Client: The target is the ricin B lectin domain-containing protein from Jaapia argillacea.

Target sequence: MSNVTGKLQSGTYRIKNVDSGAFATLPDANTGSAVIASKDTDNDDTKWNITLLSSDKYLVANYVFANYAYVGAAPSSGDRVAARSDQYQWVIKETSTKGQYLIYPNNNDSLFWGLVSGTDKTAVKLDSAANDKDKWNFIRAQA

Starting nanobody: EVQLVESGGGLVQAGGSLRLSCVASGITISKDAMAWYRQPPGNERDWVATISKSFTRYADSVKGRFTVSRDNAKNTLYLQMNSLEPEDTATYYCWDANNNIWGQGTLVTVSS

In silico complex, binder last:
Amino acid sequence: MSNVTGKLQSGTYRIKNVDSGAFATLPDANTGSAVIASKDTDNDDTKWNITLLSSDKYLVANYVFANYAYVGAAPSSGDRVAARSDQYQWVIKETSTKGQYLIYPNNNDSLFWGLVSGTDKTAVKLDSAANDKDKWNFIRAQA
Amino acid sequence: EVQLVESGGGLVQAGGSLRLSCVASGITISKDAMAWYRQPPGNERDWVATISKSFTRYADSVKGRFTVSRDNAKNTLYLQMNSLEPEDTATYYCWDANNNIWGQGTLVTVSS
């Protein structure tokens, strides 16, 4: 599997943290469950359906659970990225390093999806830094 | 055209059992991630169970009582519901993740 580059297109992807190599996943379809780290490379719950909208924003839906990655209207540093049935529009933008992306709230360009450790079940949280722990590779996955 | 049609709902006494069916057409479900959801009267739709090629998972409220399965020859997803409680009263929906298609629902009413 190879990392995509360029403007991210609609499709099914695994989302891998640059620092740890862990994948973003959901553990279930419960409202409020955190997006968490998983090192499992074969599970369908590490797949995400990503939809590029005409607004140039993205919906990030888990492939096997009918929930979107979501934060509230007033995101703050340290907030968990959580699952909701409500849509949330994210900004996903490639950095100066090809194949590496930042994912951030549509109303705050200074907070990013971050993962402090790749240990299984570590929650993805909004982080004010933009280092390798806050950067992600997108890898096309079979739908 | 992908279609999902649920059936098997009805009125049942608490402690009873029902088996719901979701017949798929236009796709072969053996490879799809599929799920059951339910919507209690006056409430939001709740997740019940998911089956994929790699796992089966259940909501905590139904673990040990409900079993999701599929019959590839019949292209049908099942939900076996045992030890039913009044709180299980809801319209049950089948969902196909690959196509993001929902069925029309089948009503389950569990009386005390």

Consultant: Every structure and outcome here comes from computational prediction, with nothing measured in an assay.

Client: Numbering each chain sequentially, what do the binder edits T50→R, K53→Y and F55→G do?

Consultant: The variant is predicted to bind worse than the starting design, our template. There, binder T50 rests on target F65, binder K53 on target D44, and binder F55 spans target N43, D44, D45, V64 and F65. Glycine removes that broad surface, a plausible cost, but the variant cannot be placed reliably.

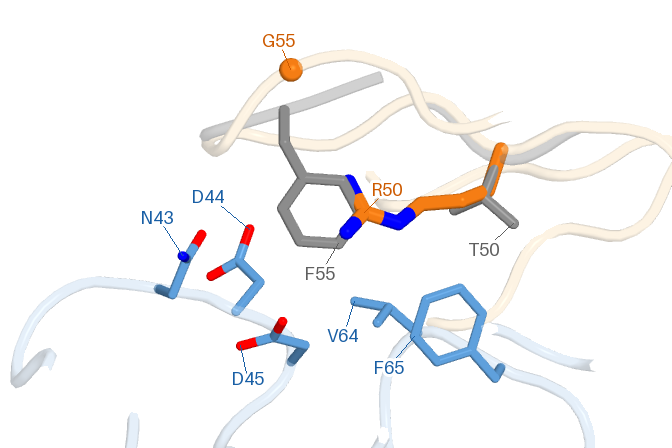
F55→G and T50→R are overlaid on the template's pose near target D44, V64 and F65, with old side chains gray, new ones orange and target residues blue. Only one of the repeated predictions is pictured each time, with dashes for its possible hydrogen bonds; a bond that most other predictions lack is treated as absent in the text.

Client: What about S52→R, S54→G and A97→V?

Consultant: Predicted binding is far worse. Both CDR2 serines hydrogen-bond to target D44 in the template, while binder A97 only grazes the target. The new arrangement is uncertain, but arginine's charge may be a poor substitute for small, well-placed hydroxyls.

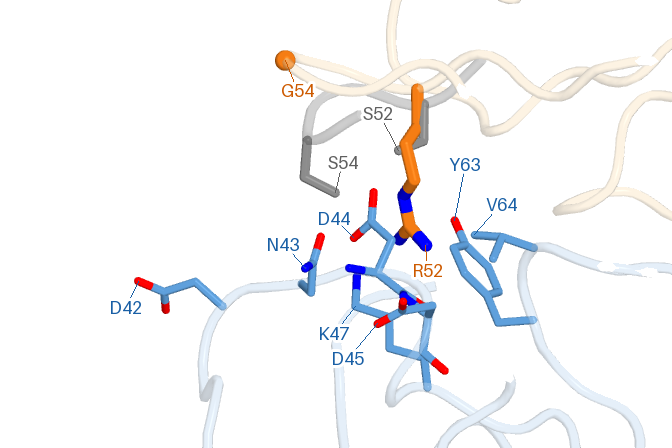
S52→R and S54→G are overlaid on the template's pose near target N43, D44 and D45.

Client: And T50→L with K53→Y?

Consultant: This pair is predicted to bind far worse. The original side chains touch target F65 and D44, and their replacements have no dependable placement. Binder F55 is intact here, so its removal need not explain the first trial.

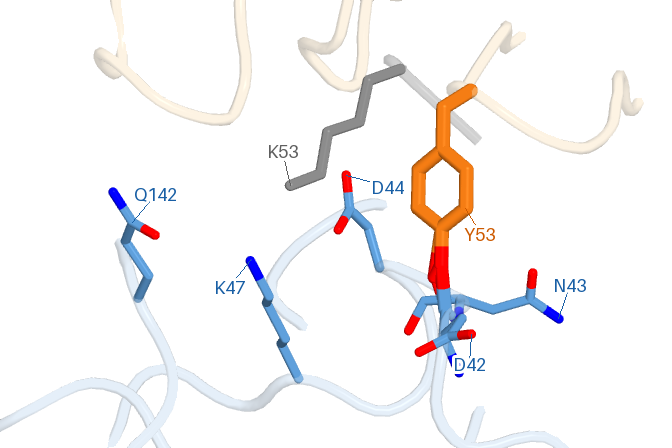
K53→Y is shown near target D44 and K47.

Client: How do T50→Y and F55→S fare?

Consultant: They are predicted to bind far worse, with no trustworthy pose. Both original residues lie against target F65. Tyrosine may crowd that ring, while serine gives up hydrophobic surface.

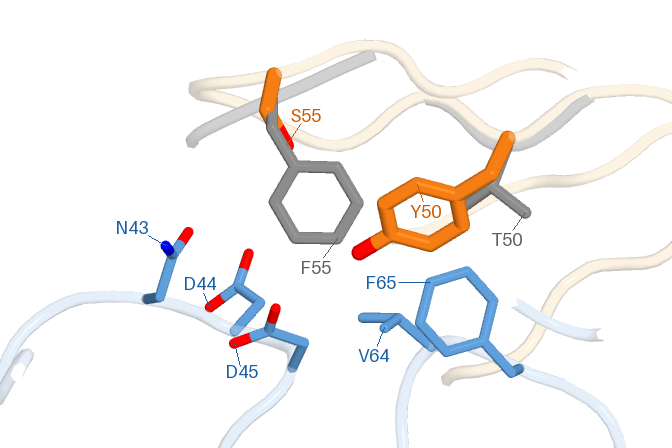
F55→S and T50→Y are overlaid on the template's pose near target V64 and F65.

Client: What happens with K31→R and K53→R?

Consultant: Predicted binding is about the same, so the template stays. Binder position 31 makes no lasting contact either way. Binder R53 loses lysine's touch on target D44 and remains near the like-charged target K47. Framework packing on target A66 also drops away, apparently at little net cost.

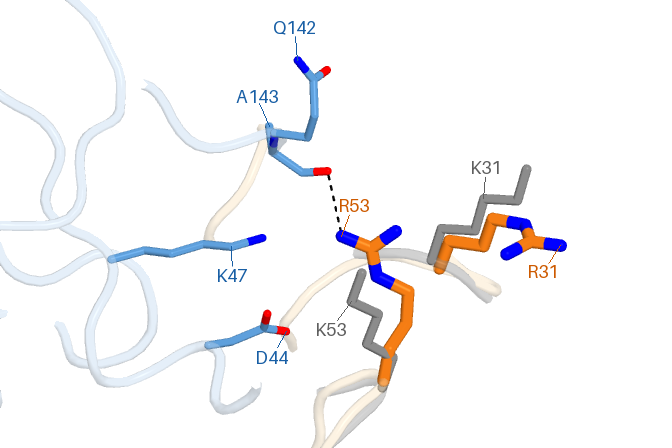
K53→R and K31→R are shown with target D44, K47 and A143.

Client: And T50→M with K53→R?

Consultant: That variant is predicted to bind far worse, and its contacts cannot be read reliably. Since K53→R is tolerated in the previous trial, suspicion falls on methionine, which may be too long for threonine's place against target F65.

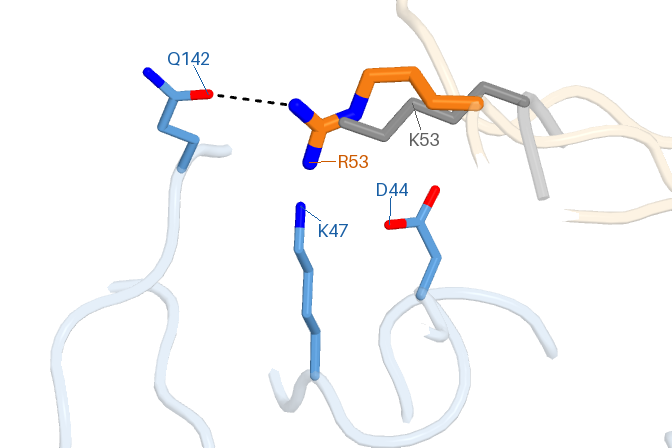
K53→R is shown near target D44, K47 and Q142.

Client: What do F55→A and R57→W give?

Consultant: The design is predicted to bind about as well, and the template is unchanged. Alanine gives up the ring's broad contacts. Binder R57's salt bridge to target D45 and hydrogen bond to the target P27 backbone give way to tryptophan lying against target D45 and V64. That packing, plus a new bond from binder T50 to the target V64 backbone, may compensate.

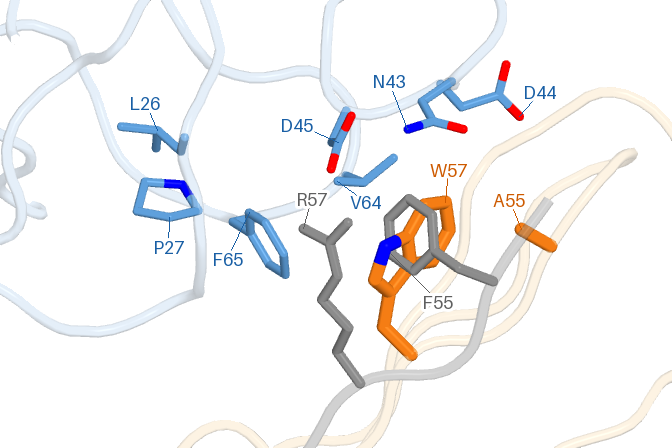
R57→W and F55→A are shown with target P27, D45 and V64.

Client: How about T50→R with R57→H?

Consultant: Binding is predicted to be far worse, with no settled pose. Arginine may not fit beside target F65, and histidine, shorter and mostly neutral, would struggle to preserve binder R57's links to target P27 and D45.

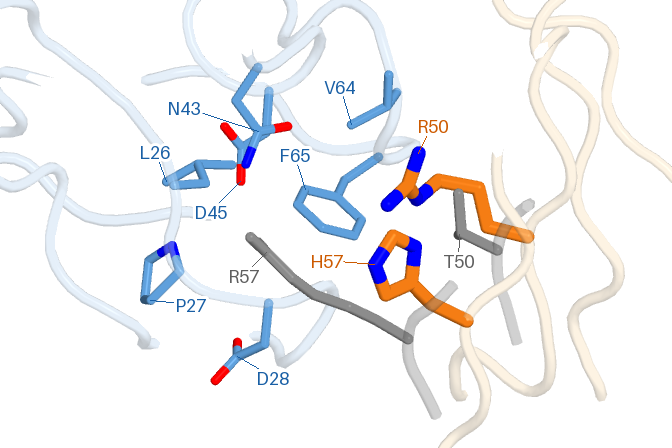
T50→R and R57→H are shown with target P27, D45 and F65.

Client: And R57→K with N100→R?

Consultant: This design is predicted to bind better and becomes the template. Lysine keeps both links to target P27 and D45. In CDR3, N100 has no consistent partner, whereas the longer arginine hydrogen-bonds to the target N62 backbone. Binder A97 also settles against target Y63. These additions may explain the gain, though neither edit is tested alone.

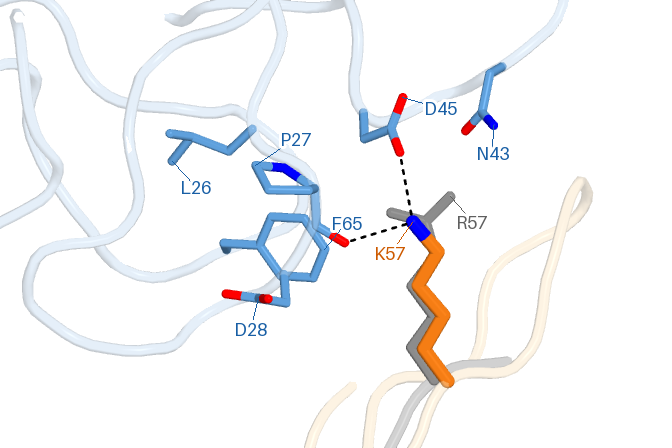
R57→K is shown near target P27 and D45.

Client: What follows from D32→R and K53→R?

Consultant: They are predicted to bind far worse than the new template. Binder position 32 loses its faint touch on target Y63. Binder R53 gains a salt bridge to target D44, but binder S52 loses its hold on that aspartate, and binder W47 leaves target F65. The new charge pair seems to displace more useful contacts.

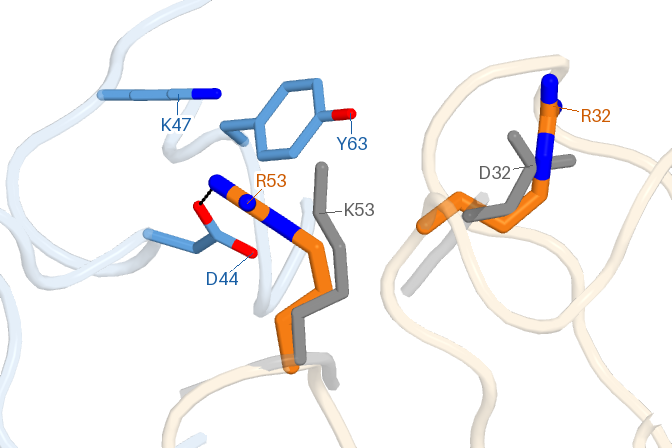
K53→R and D32→R are shown with target D44, K47 and Y63.

Client: What about A33→G, S54→T and F55→L?

Consultant: Together they are predicted to bind better, and all three join the template. Binder position 33 trades packing on target V64 for a hydrogen bond from its own backbone to target Y63. Threonine keeps serine's bonds to target N43 and the D44 backbone, adds one to the D44 side chain, and nestles against both residues. Leucine touches only target D45, so the polar gains may outweigh the lost aromatic surface.

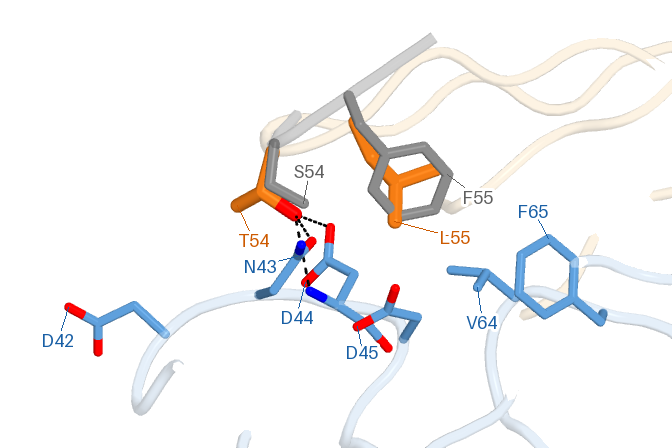
F55→L and S54→T are shown with target N43, D44 and D45.

Client: And D32→R with N99→T?

Consultant: Predicted binding is better, making this the template. Binder position 32 still just brushes target Y63, and binder position 99 still has no stable partner, so their contacts do not explain it. Elsewhere, the backbone of binder T54 gains a bond to target D44. Evidently D32→R is not harmful in every setting.

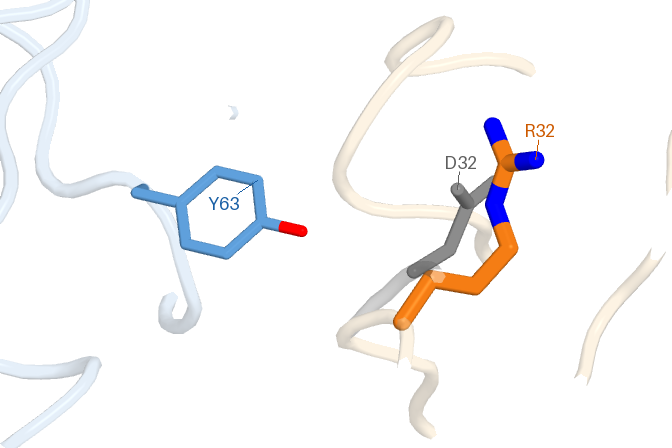
D32→R is shown with target Y63.

Client: How do T50→V, S52→G and R100→N turn out?

Consultant: The variant is predicted to bind far worse and has no credible pose. Valine is about threonine's size but removes a hydroxyl beside target V64 and F65. Glycine deletes the hydroxyl that bonds to target D44, and asparagine probably cannot reach target N62. Any of these could matter.

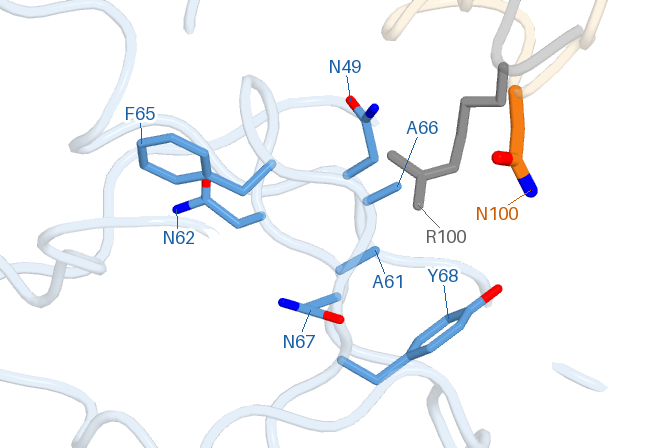
R100→N is shown near target A61, N62 and N67.

Client: What of S52→L and T54→R?

Consultant: These are predicted to bind far worse. Leucine lies against target N43, D45 and V64, and arginine forms a salt bridge to target D42, but neither keeps the hydrogen bonds to target D44. Binder G33 and Y37 also lose their bonds to target Y63 and A66, respectively, suggesting that the extra bulk shifts the interface.

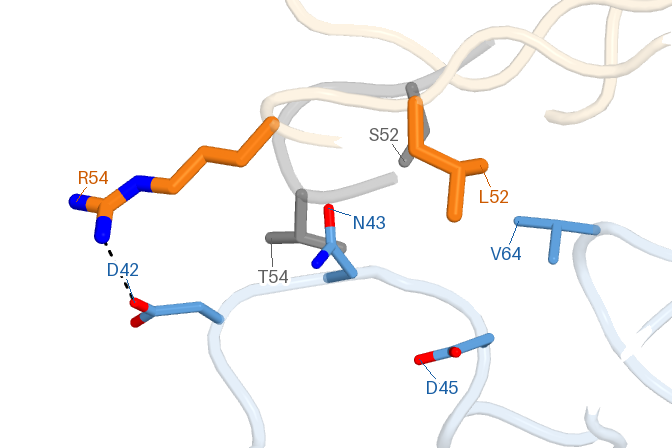
T54→R and S52→L are shown near target D42, N43 and D45, with the template overlaid on the new pose.

Client: And G33→Y with N98→L?

Consultant: Far worse binding is predicted. Both template residues hydrogen-bond to target Y63. Leucine's side chain cannot do so, and tyrosine may obstruct glycine's close approach, though the modelled complex is too uncertain to confirm this.

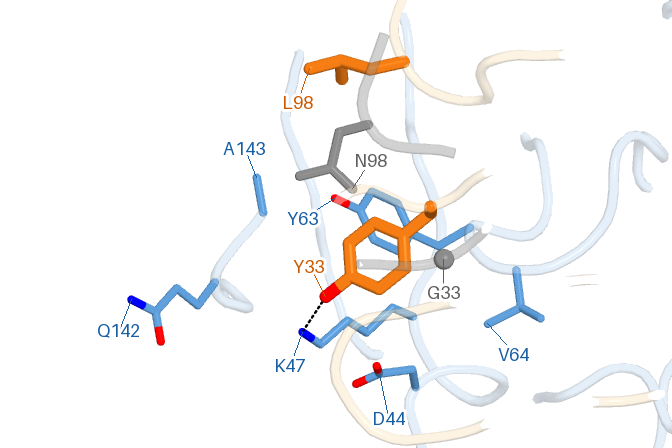
G33→Y and N98→L are shown with target Y63 and V64.

Client: Which design is best overall?

Consultant: The template carrying D32→R, A33→G, S54→T, F55→L, R57→K, N99→T and N100→R, which is predicted to bind far better than the start.

Its sequence: EVQLVESGGGLVQAGGSLRLSCVASGITISKRGMAWYRQPPGNERDWVATISKTLTKYADSVKGRFTVSRDNAKNTLYLQMNSLEPEDTATYYCWDANTRIWGQGTLVTVSS

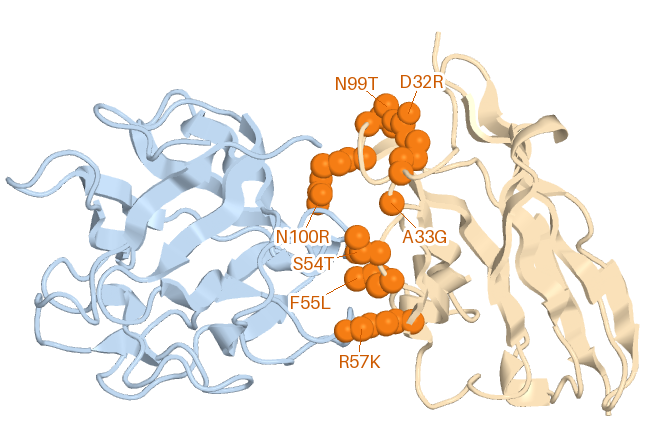
The final complex shows the target in pale blue and the binder in pale orange, with side chains that differ from the start as orange spheres.

Client: What does this target want from a binder?

Consultant: At the target's acidic loop, the predictions favor small hydroxyl side chains at binder positions 52 and 54 to bond with target D44, and a long positive residue at binder position 57 for target D45. Binder position 55 need not be aromatic.

Along target N62 to A66, they favor hydrogen bonds from binder G33, N98 and R100, with binder T50 fitted against target V64 and F65. The binder's aromatic Y37, W47, W95 and W102 also cover this stretch, though no trial varies them.

The predictions argue against bulk at binder positions 33, 52 and 54, and against replacing binder T50, although those edits always come with others. They also disfavor a new salt bridge that comes at the expense of the hydrogen bonds to target D44.